# Editing a nanobody against GDP-mannose pyrophosphatase

The surface this nanobody covers lies on GDP-mannose pyrophosphatase from Arcobacteraceae. It spans a short helix and neighbouring strands and loops, mixing hydrophobic and charged side chains. Nobody measured binding here: every structure and outcome is a computer prediction.

Target sequence: MLKIVYENNWFSVAKEENWHYLIEKNSNNGAVVLILEENKNFILIKNYRKAIDKITIELPRGYGEINENSLEAAIREAYEETGYKINKTNIYKLGSINPNSAILSSTIDIFFAKVSAKDRIKKSDSEVIEIVKIDKNDINQFVINGVIKDSFTLSALYLYNLKYRN

Starting nanobody: QVQLQESGGGLVQAGGSLRLSCAASGSVSRINSMGWYRQAPGKEREFVATILGDLGTVYADSVKGRFTISRDNAKNTVYLQMNSLKPEDTAVYYCAVGLRSELLSLRDMDYWGQGTQVTVSS

Predicted complex (target, then binder):
Amino acid sequence: MLKIVYENNWFSVAKEENWHYLIEKNSNNGAVVLILEENKNFILIKNYRKAIDKITIELPRGYGEINENSLEAAIREAYEETGYKINKTNIYKLGSINPNSAILSSTIDIFFAKVSAKDRIKKSDSEVIEIVKIDKNDINQFVINGVIKDSFTLSALYLYNLKYRN
Amino acid sequence: QVQLQESGGGLVQAGGSLRLSCAASGSVSRINSMGWYRQAPGKEREFVATILGDLGTVYADSVKGRFTISRDNAKNTVYLQMNSLKPEDTAVYYCAVGLRSELLSLRDMDYWGQGTQVTVSS
Repeated sequence: MLKIVYENNWFSVAKEENWHYLIEKNSNNGAVVLILEENKNFILIKNYRKAIDKITIELPRGYGEINENSLEAAIREAYEETGYKINKTNIYKLGSINPNSAILSSTIDIFFAKVSAKDRIKKSDSEVIEIVKIDKNDINQFVINGVIKDSFTLSALYLYNLKYRN
Repeated sequence: QVQLQESGGGLVQAGGSLRLSCAASGSVSRINSMGWYRQAPGKEREFVATILGDLGTVYADSVKGRFTISRDNAKNTVYLQMNSLKPEDTAVYYCAVGLRSELLSLRDMDYWGQGTQVTVSS
């Protein structure tokens, strides 16, 4: 029998027999988007993550709003967090992940998008502080050296490499 | 405008150590990253090690564990401690800096030093 043992404005902790897991509120149709500008630079964001007390370099991501599928969420989150307006003809699904199947029930869809420099319409109103552009030929060195550790970002880069770089 | 002055190169036996220094002068307040690159005869210039502002440090696979980059922000100086040197480390070593920008690059550095020769004899 499902039992809620803790709840706040962002998630509930459910207990079902011996299992404990999180039910995230408003957590449907999640998306992560890997943006490549001018076939040269990946577009990432700097974000402060309280749980690890560090600034991370990571991809734009978020959950879908009401009546929004994951593709629509990817396009909206990219615009909100980076200011890039992605054309639907230039975004492709790479796959999906379960971020932490031990305690999270969510599935997140991973997208890849091509943009030009002119597609950056304005700075986002998101609480994300700033973007970071990284040359696609440098990205592996940032990963190997631990500058990029975000699991959504690493997963997206892996799937991208499988489809486009061997 | 930034000027870069490398020092510390020279001739060393295989297995030895050298410490390179690079002092930046001029418009130094805008410097975000400082790093080292090298070019052997007949080869393209390659990345060695870079400090990426407050985001961490990146090393090329060929030098990881043997070379250590460090920075003295008060002196606007970057150092490369090179241990366990091998003949294949022989090259001209260049200091380079990247200015503050959205671009975080190991390739497109904004200012380059003149280079200092490191020769590792077998």

Numbering runs sequentially along each chain, without an antibody scheme. Every edit is to the nanobody, and the starting design is the first running best.

## Round 1: T57N and D108S

Thr57 in CDR2 grazes target Asn145 and Val147, while Asp108 in CDR3 sits near the like-charged target Asp135. Is this variant better, worse or the same as the running best?

Result: About the same, by prediction, so neither edit stays.

Asn57 grazes only Asn145, and Ser108 makes no lasting contact. Removing the like charge brings no evident gain in this pairing.

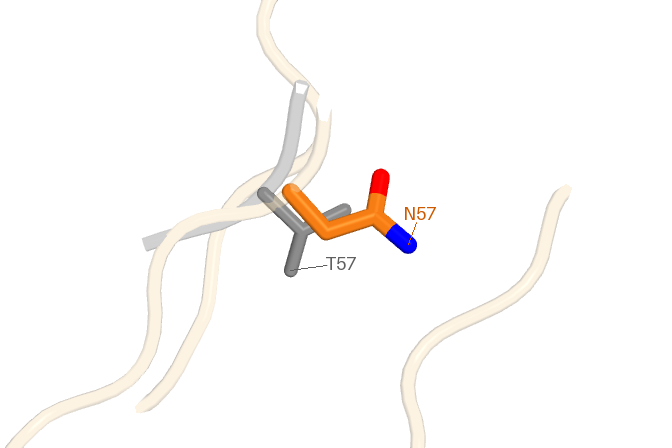
T57N, with no target residue near enough to draw; close-ups show old side chains in gray, new ones in orange and target residues in blue. Here and below, any dashes link polar atoms that lie close in one sampled model; the text follows the consensus of the predictions, so the two can differ.

## Round 2: L55I and L104G

Leu55 in CDR2 rests on target Ile57. Leu104 in CDR3 packs against target Val132 and Phe142 and hydrogen-bonds to Lys133, backbone to backbone. Does the pair help, hurt or leave things neutral?

Result: It hurts predicted binding and is dropped.

Ile55 keeps its contact, but Gly104 loses the packing and the backbone bond. Uncovering a hydrophobic patch plausibly outweighs the polar contacts gained elsewhere.

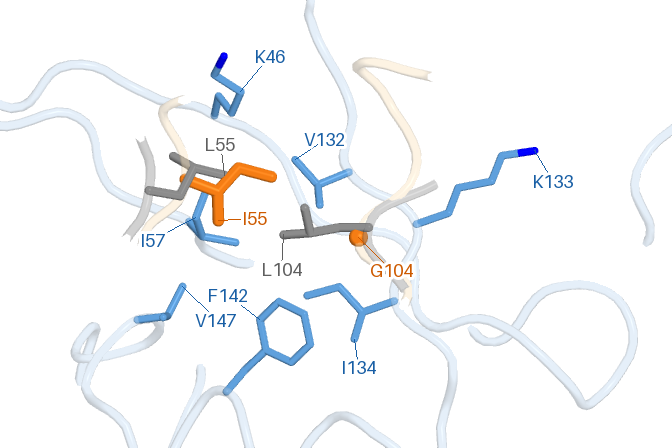
L104G and L55I, with target residues including Ile57, Val132, Lys133 and Phe142.

## Round 3: L52R and T57V

Leu52 in CDR2 lies against target Phe142 and Val147; Thr57 only skims the surface. What is the likely effect?

Result: A large predicted loss, so both are discarded.

The complex has no reliable modelled arrangement. A charge probably suits this greasy spot poorly, though the edits are not separated.

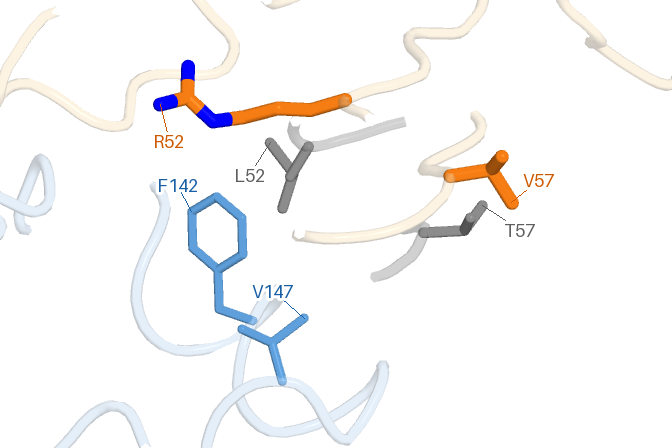
L52R and T57V, with target Phe142 and Val147.

## Round 4: L55I and D108M

Leu55 contacts target Ile57, and Asp108 neighbours target Asp135. Is binding worse or better with these edits?

Result: Neither; the prediction barely moves, and the running best stands.

Ile55 packs as leucine does, and Met108 finds no steady partner. That Ile55 is tolerated here points toward Gly104 as the problem in round 2.

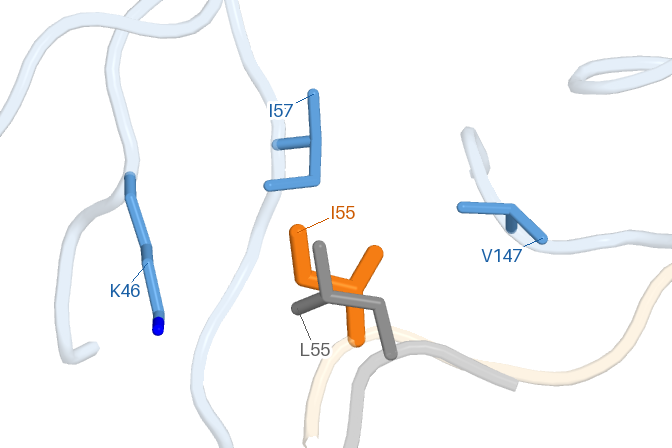
L55I, with target Lys46, Ile57 and Val147.

## Round 5: L106S and D108G

Leu106 in CDR3 packs on the target helix at Asp138, Gln141 and Phe142, and its backbone hydrogen-bonds to Asp138. Asp108 remains near target Asp135. True or false: this variant binds less well than the running best?

Result: True; it is predicted to bind far less well and is set aside.

Ser106 merely brushes Phe142, and Gly108 has no steady contact. Lost helix packing is a likely cause, although glycine may also loosen the loop.

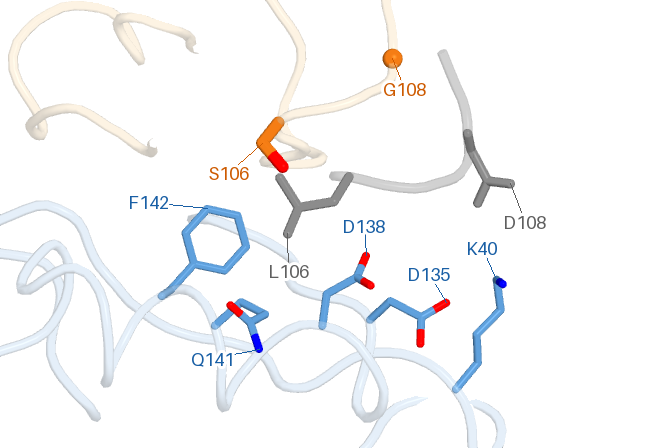
L106S and D108G, with target Lys40, Asp135, Asp138, Gln141 and Phe142.

## Round 6: E102L and L106Y

Glu102 in CDR3 forms a salt bridge with target Arg120, packs on Ile131 and pairs backbones with Lys133. Leu106 sits on the helix. Is the variant better, worse or the same?

Result: Far worse in the model, and not kept.

No trustworthy binding arrangement emerges. Leucine cannot form the salt bridge, and tyrosine may crowd the helix; either could be responsible.

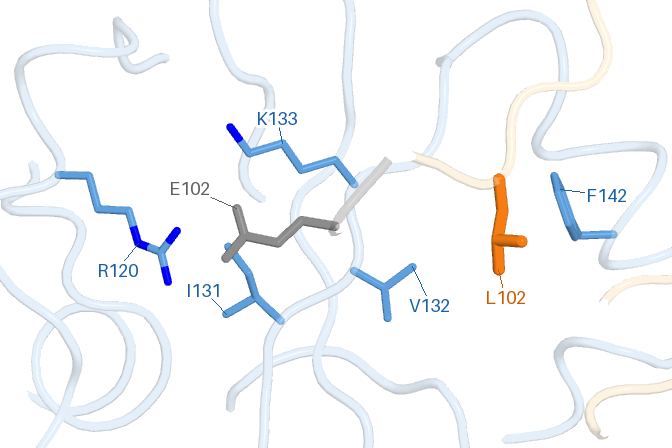
E102L, laid onto the earlier design's pose, with target residues including Arg120, Ile131 and Lys133.

## Round 7: E102A and S105T

Glu102 reaches target Arg120, Ile131 and Lys133, while Ser105 in CDR3 lightly touches target Asp138. Do the edits help, hurt or make no difference?

Result: They hurt predicted binding greatly, so both go.

Ala102 retains only the backbone bond, and Thr105 skims Asp138 and Phe142. Together with round 6, this suggests that glutamate's charge and reach matter.

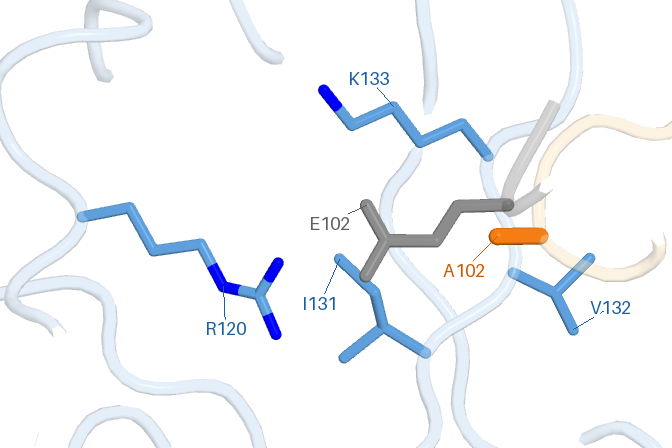
E102A, with target Arg120, Ile131, Val132 and Lys133.

## Round 8: L52F and D108E

Leu52 touches target Phe142 and Val147, and Asp108 lies close to target Asp135. What effect should we expect?

Result: A predicted gain. Both edits enter the running best.

Phe52 packs on Phe142 alone. Glu108, still near Asp135, forms a salt bridge with target Lys40. Elsewhere, nanobody Lys64 bonds to the backbone of target Ile144, and nanobody Arg107 pairs with Asp135. Aromatic packing and the longer acid could each contribute.

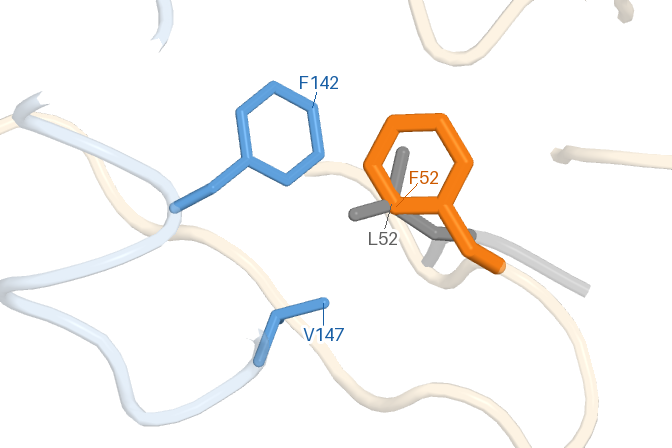
L52F, with target Phe142 and Val147.

## Round 9: L55P and V58F

Leu55 now contacts target Lys46 and Ile57. Val58 in CDR2 nestles against target Gln141, Phe142 and Asn145. Is binding worse or better?

Result: Worse, according to the model; neither edit is retained.

Pro55 shifts to Val147, and Phe58 trades Gln141 for Val147. Nanobody Tyr59 and Lys64 lose their hydrogen bonds to the target. Despite new CDR3 contacts, a rigid proline or bulky ring may unsettle CDR2.

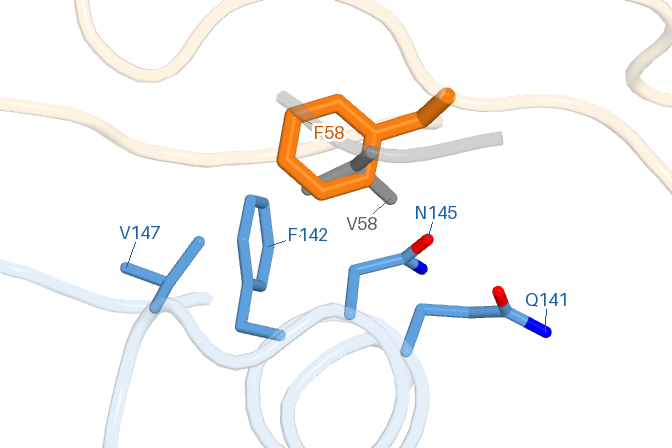
V58F, with target Gln141, Phe142, Asn145 and Val147.

## Round 10: L104F and L106I

Leu104 covers target Val132, Ile134 and Phe142 and pairs backbones with Lys133. Leu106 lies on target Asp138, Gln141 and Phe142. True or false: the variant no longer binds as well?

Result: False; it is predicted to bind better and becomes the running best.

Phe104 keeps leucine's contacts and adds target Lys46 and Ile57, while Ile106 packs on Asp138 and Phe142. The ring may fill the patch more completely, but the edits share the credit.

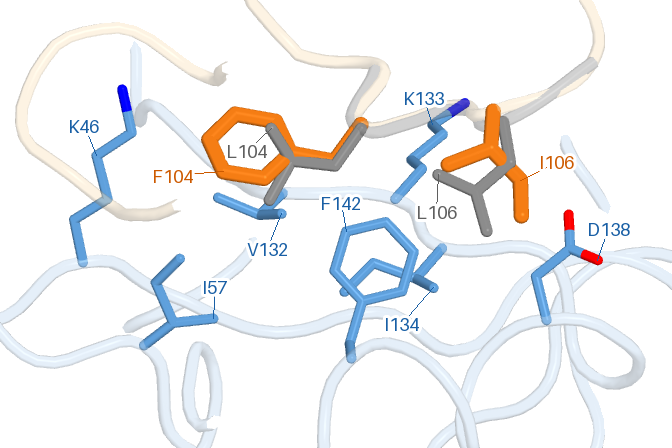
L104F and L106I, with target residues including Lys46, Ile57, Val132, Asp138 and Phe142.

## Round 11: V28T and I106L

Val28 in CDR1 has no steady target contact, and Ile106 touches target Asp138 and Phe142. Better, worse or the same?

Result: Worse by prediction, so the running best holds.

Thr28 also stays clear. Leu106 regains Gln141 and a backbone bond to Asp138, while nanobody Phe104 loses target Lys46. These contacts do not readily explain the decline.

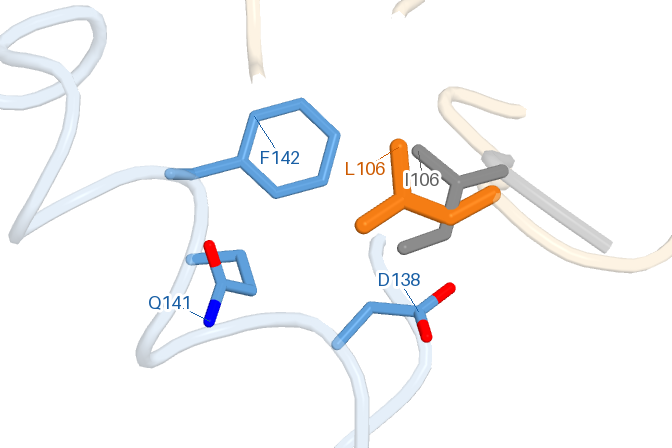
I106L, with target Asp138, Gln141 and Phe142.

## Round 12: F52L and L55W

Phe52 meets target Phe142, and Leu55 rests on target Lys46, Ile55 and Ile57. Helpful, harmful or neutral?

Result: Very harmful to predicted binding; both are rejected.

The new side chains keep the same partners, but nanobody Glu102 loses its bridge to target Arg120, and Phe104 loses target Lys46. Tryptophan's bulk or the missing ring at 52 may shift how the nanobody sits.

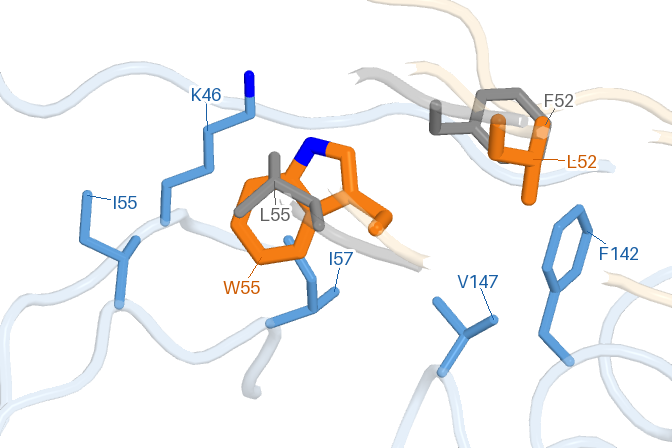
L55W and F52L, with target Lys46, Ile55, Ile57, Phe142 and Val147.

## Round 13: N32H and G56F

Asn32 in CDR1 makes no lasting contact, and Gly56 in CDR2 just reaches target Val147. What is the likely effect?

Result: A predicted gain in binding, and both are carried forward.

His32 brushes target Lys46, and Phe56 packs on target Ile57 and Val147. Nanobody Leu55 and Phe104 give up some contacts. Covering more hydrophobic surface is a plausible benefit, though histidine may contribute too.

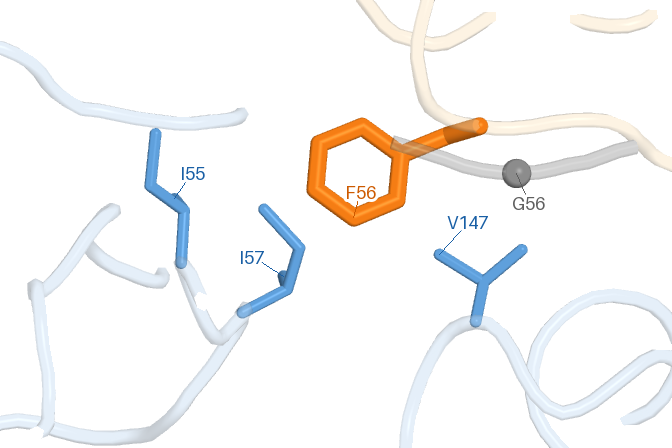
G56F, with target Ile55, Ile57 and Val147.

## Round 14: Y59R and E108Q

The backbone of Tyr59 in CDR2 hydrogen-bonds to target Asn145. Glu108 bridges to target Lys40, near Asp135. Is binding worse or better?

Result: Predicted to be worse, so neither stays.

Arg59 preserves the backbone bond, but Gln108 only grazes Lys40. Nanobody Phe104 and Ile106 also lose some packing. The missing salt bridge may contribute, although Arg59 cannot be ruled out.

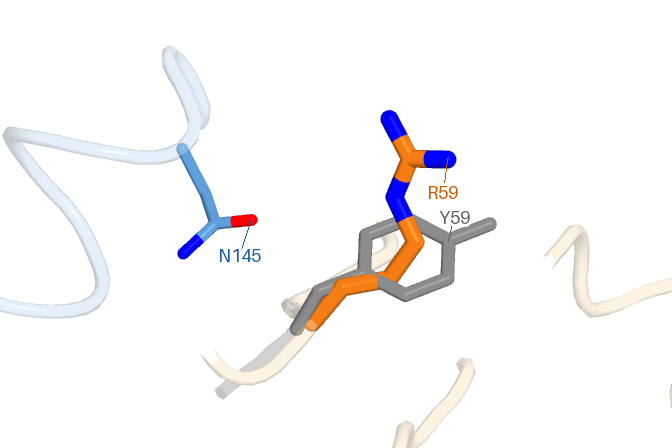
Y59R, with target Asn145.

## Round 15: F56Y and T57I

Phe56 lies on target Ile57 and Val147, while Thr57 skims target Asn145 and Val147. True or false: this variant falls short of the running best?

Result: False; predicted binding is about equal, and the running best is unchanged.

Both replacements keep their predecessors' contacts. The added hydroxyl at 56 seems tolerated, and position 57 remains peripheral.

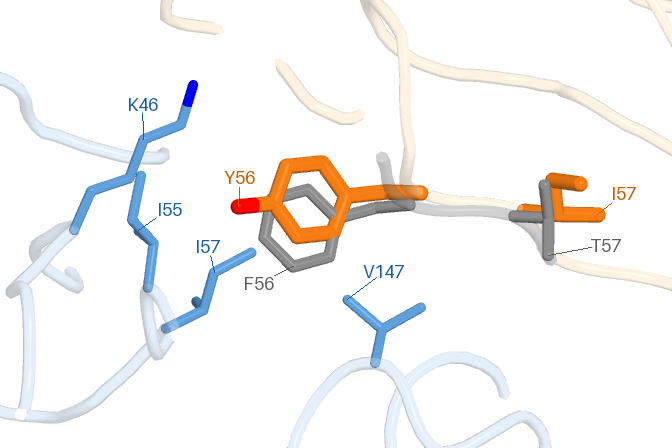
F56Y and T57I, with target Lys46, Ile55, Ile57 and Val147.

## What this target wants

The best design overall comes from round 13 and carries N32H, L52F, G56F, L104F, L106I and D108E. It is predicted to bind far better than the start, with a confidently modelled interface.

Final nanobody: QVQLQESGGGLVQAGGSLRLSCAASGSVSRIHSMGWYRQAPGKEREFVATIFGDLFTVYADSVKGRFTISRDNAKNTVYLQMNSLKPEDTAVYYCAVGLRSELFSIREMDYWGQGTQVTVSS

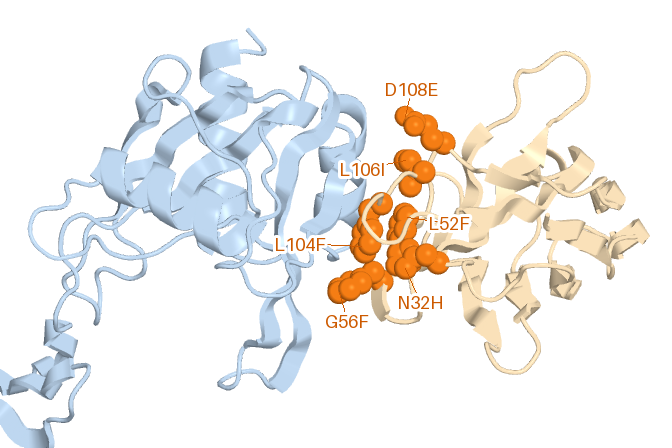
The final complex, with the target in pale blue, the nanobody in pale orange and side chains that differ from the start as orange spheres.

The predictions favor a hydrophobic cluster around target Phe142, built from nanobody Phe52, Val58, Phe104 and Ile106. An aromatic at 56, either phenylalanine or tyrosine, extends it over target Ile57 and Val147.

Around that core, they favor nanobody Glu102 facing target Arg120, Arg107 facing Asp138 and Glu108 facing Lys40. The backbones at 102 and 104 pair with target Lys133, while nanobody Tyr59 and Lys64 hydrogen-bond at the end of the helix.

Since the edits come in pairs, the warnings are tentative. The predictions disfavor a positive charge at 52, proline or tryptophan at 55, a large ring at 58, loss of the acid at 102, a tiny residue at 104, and serine or tyrosine at 106.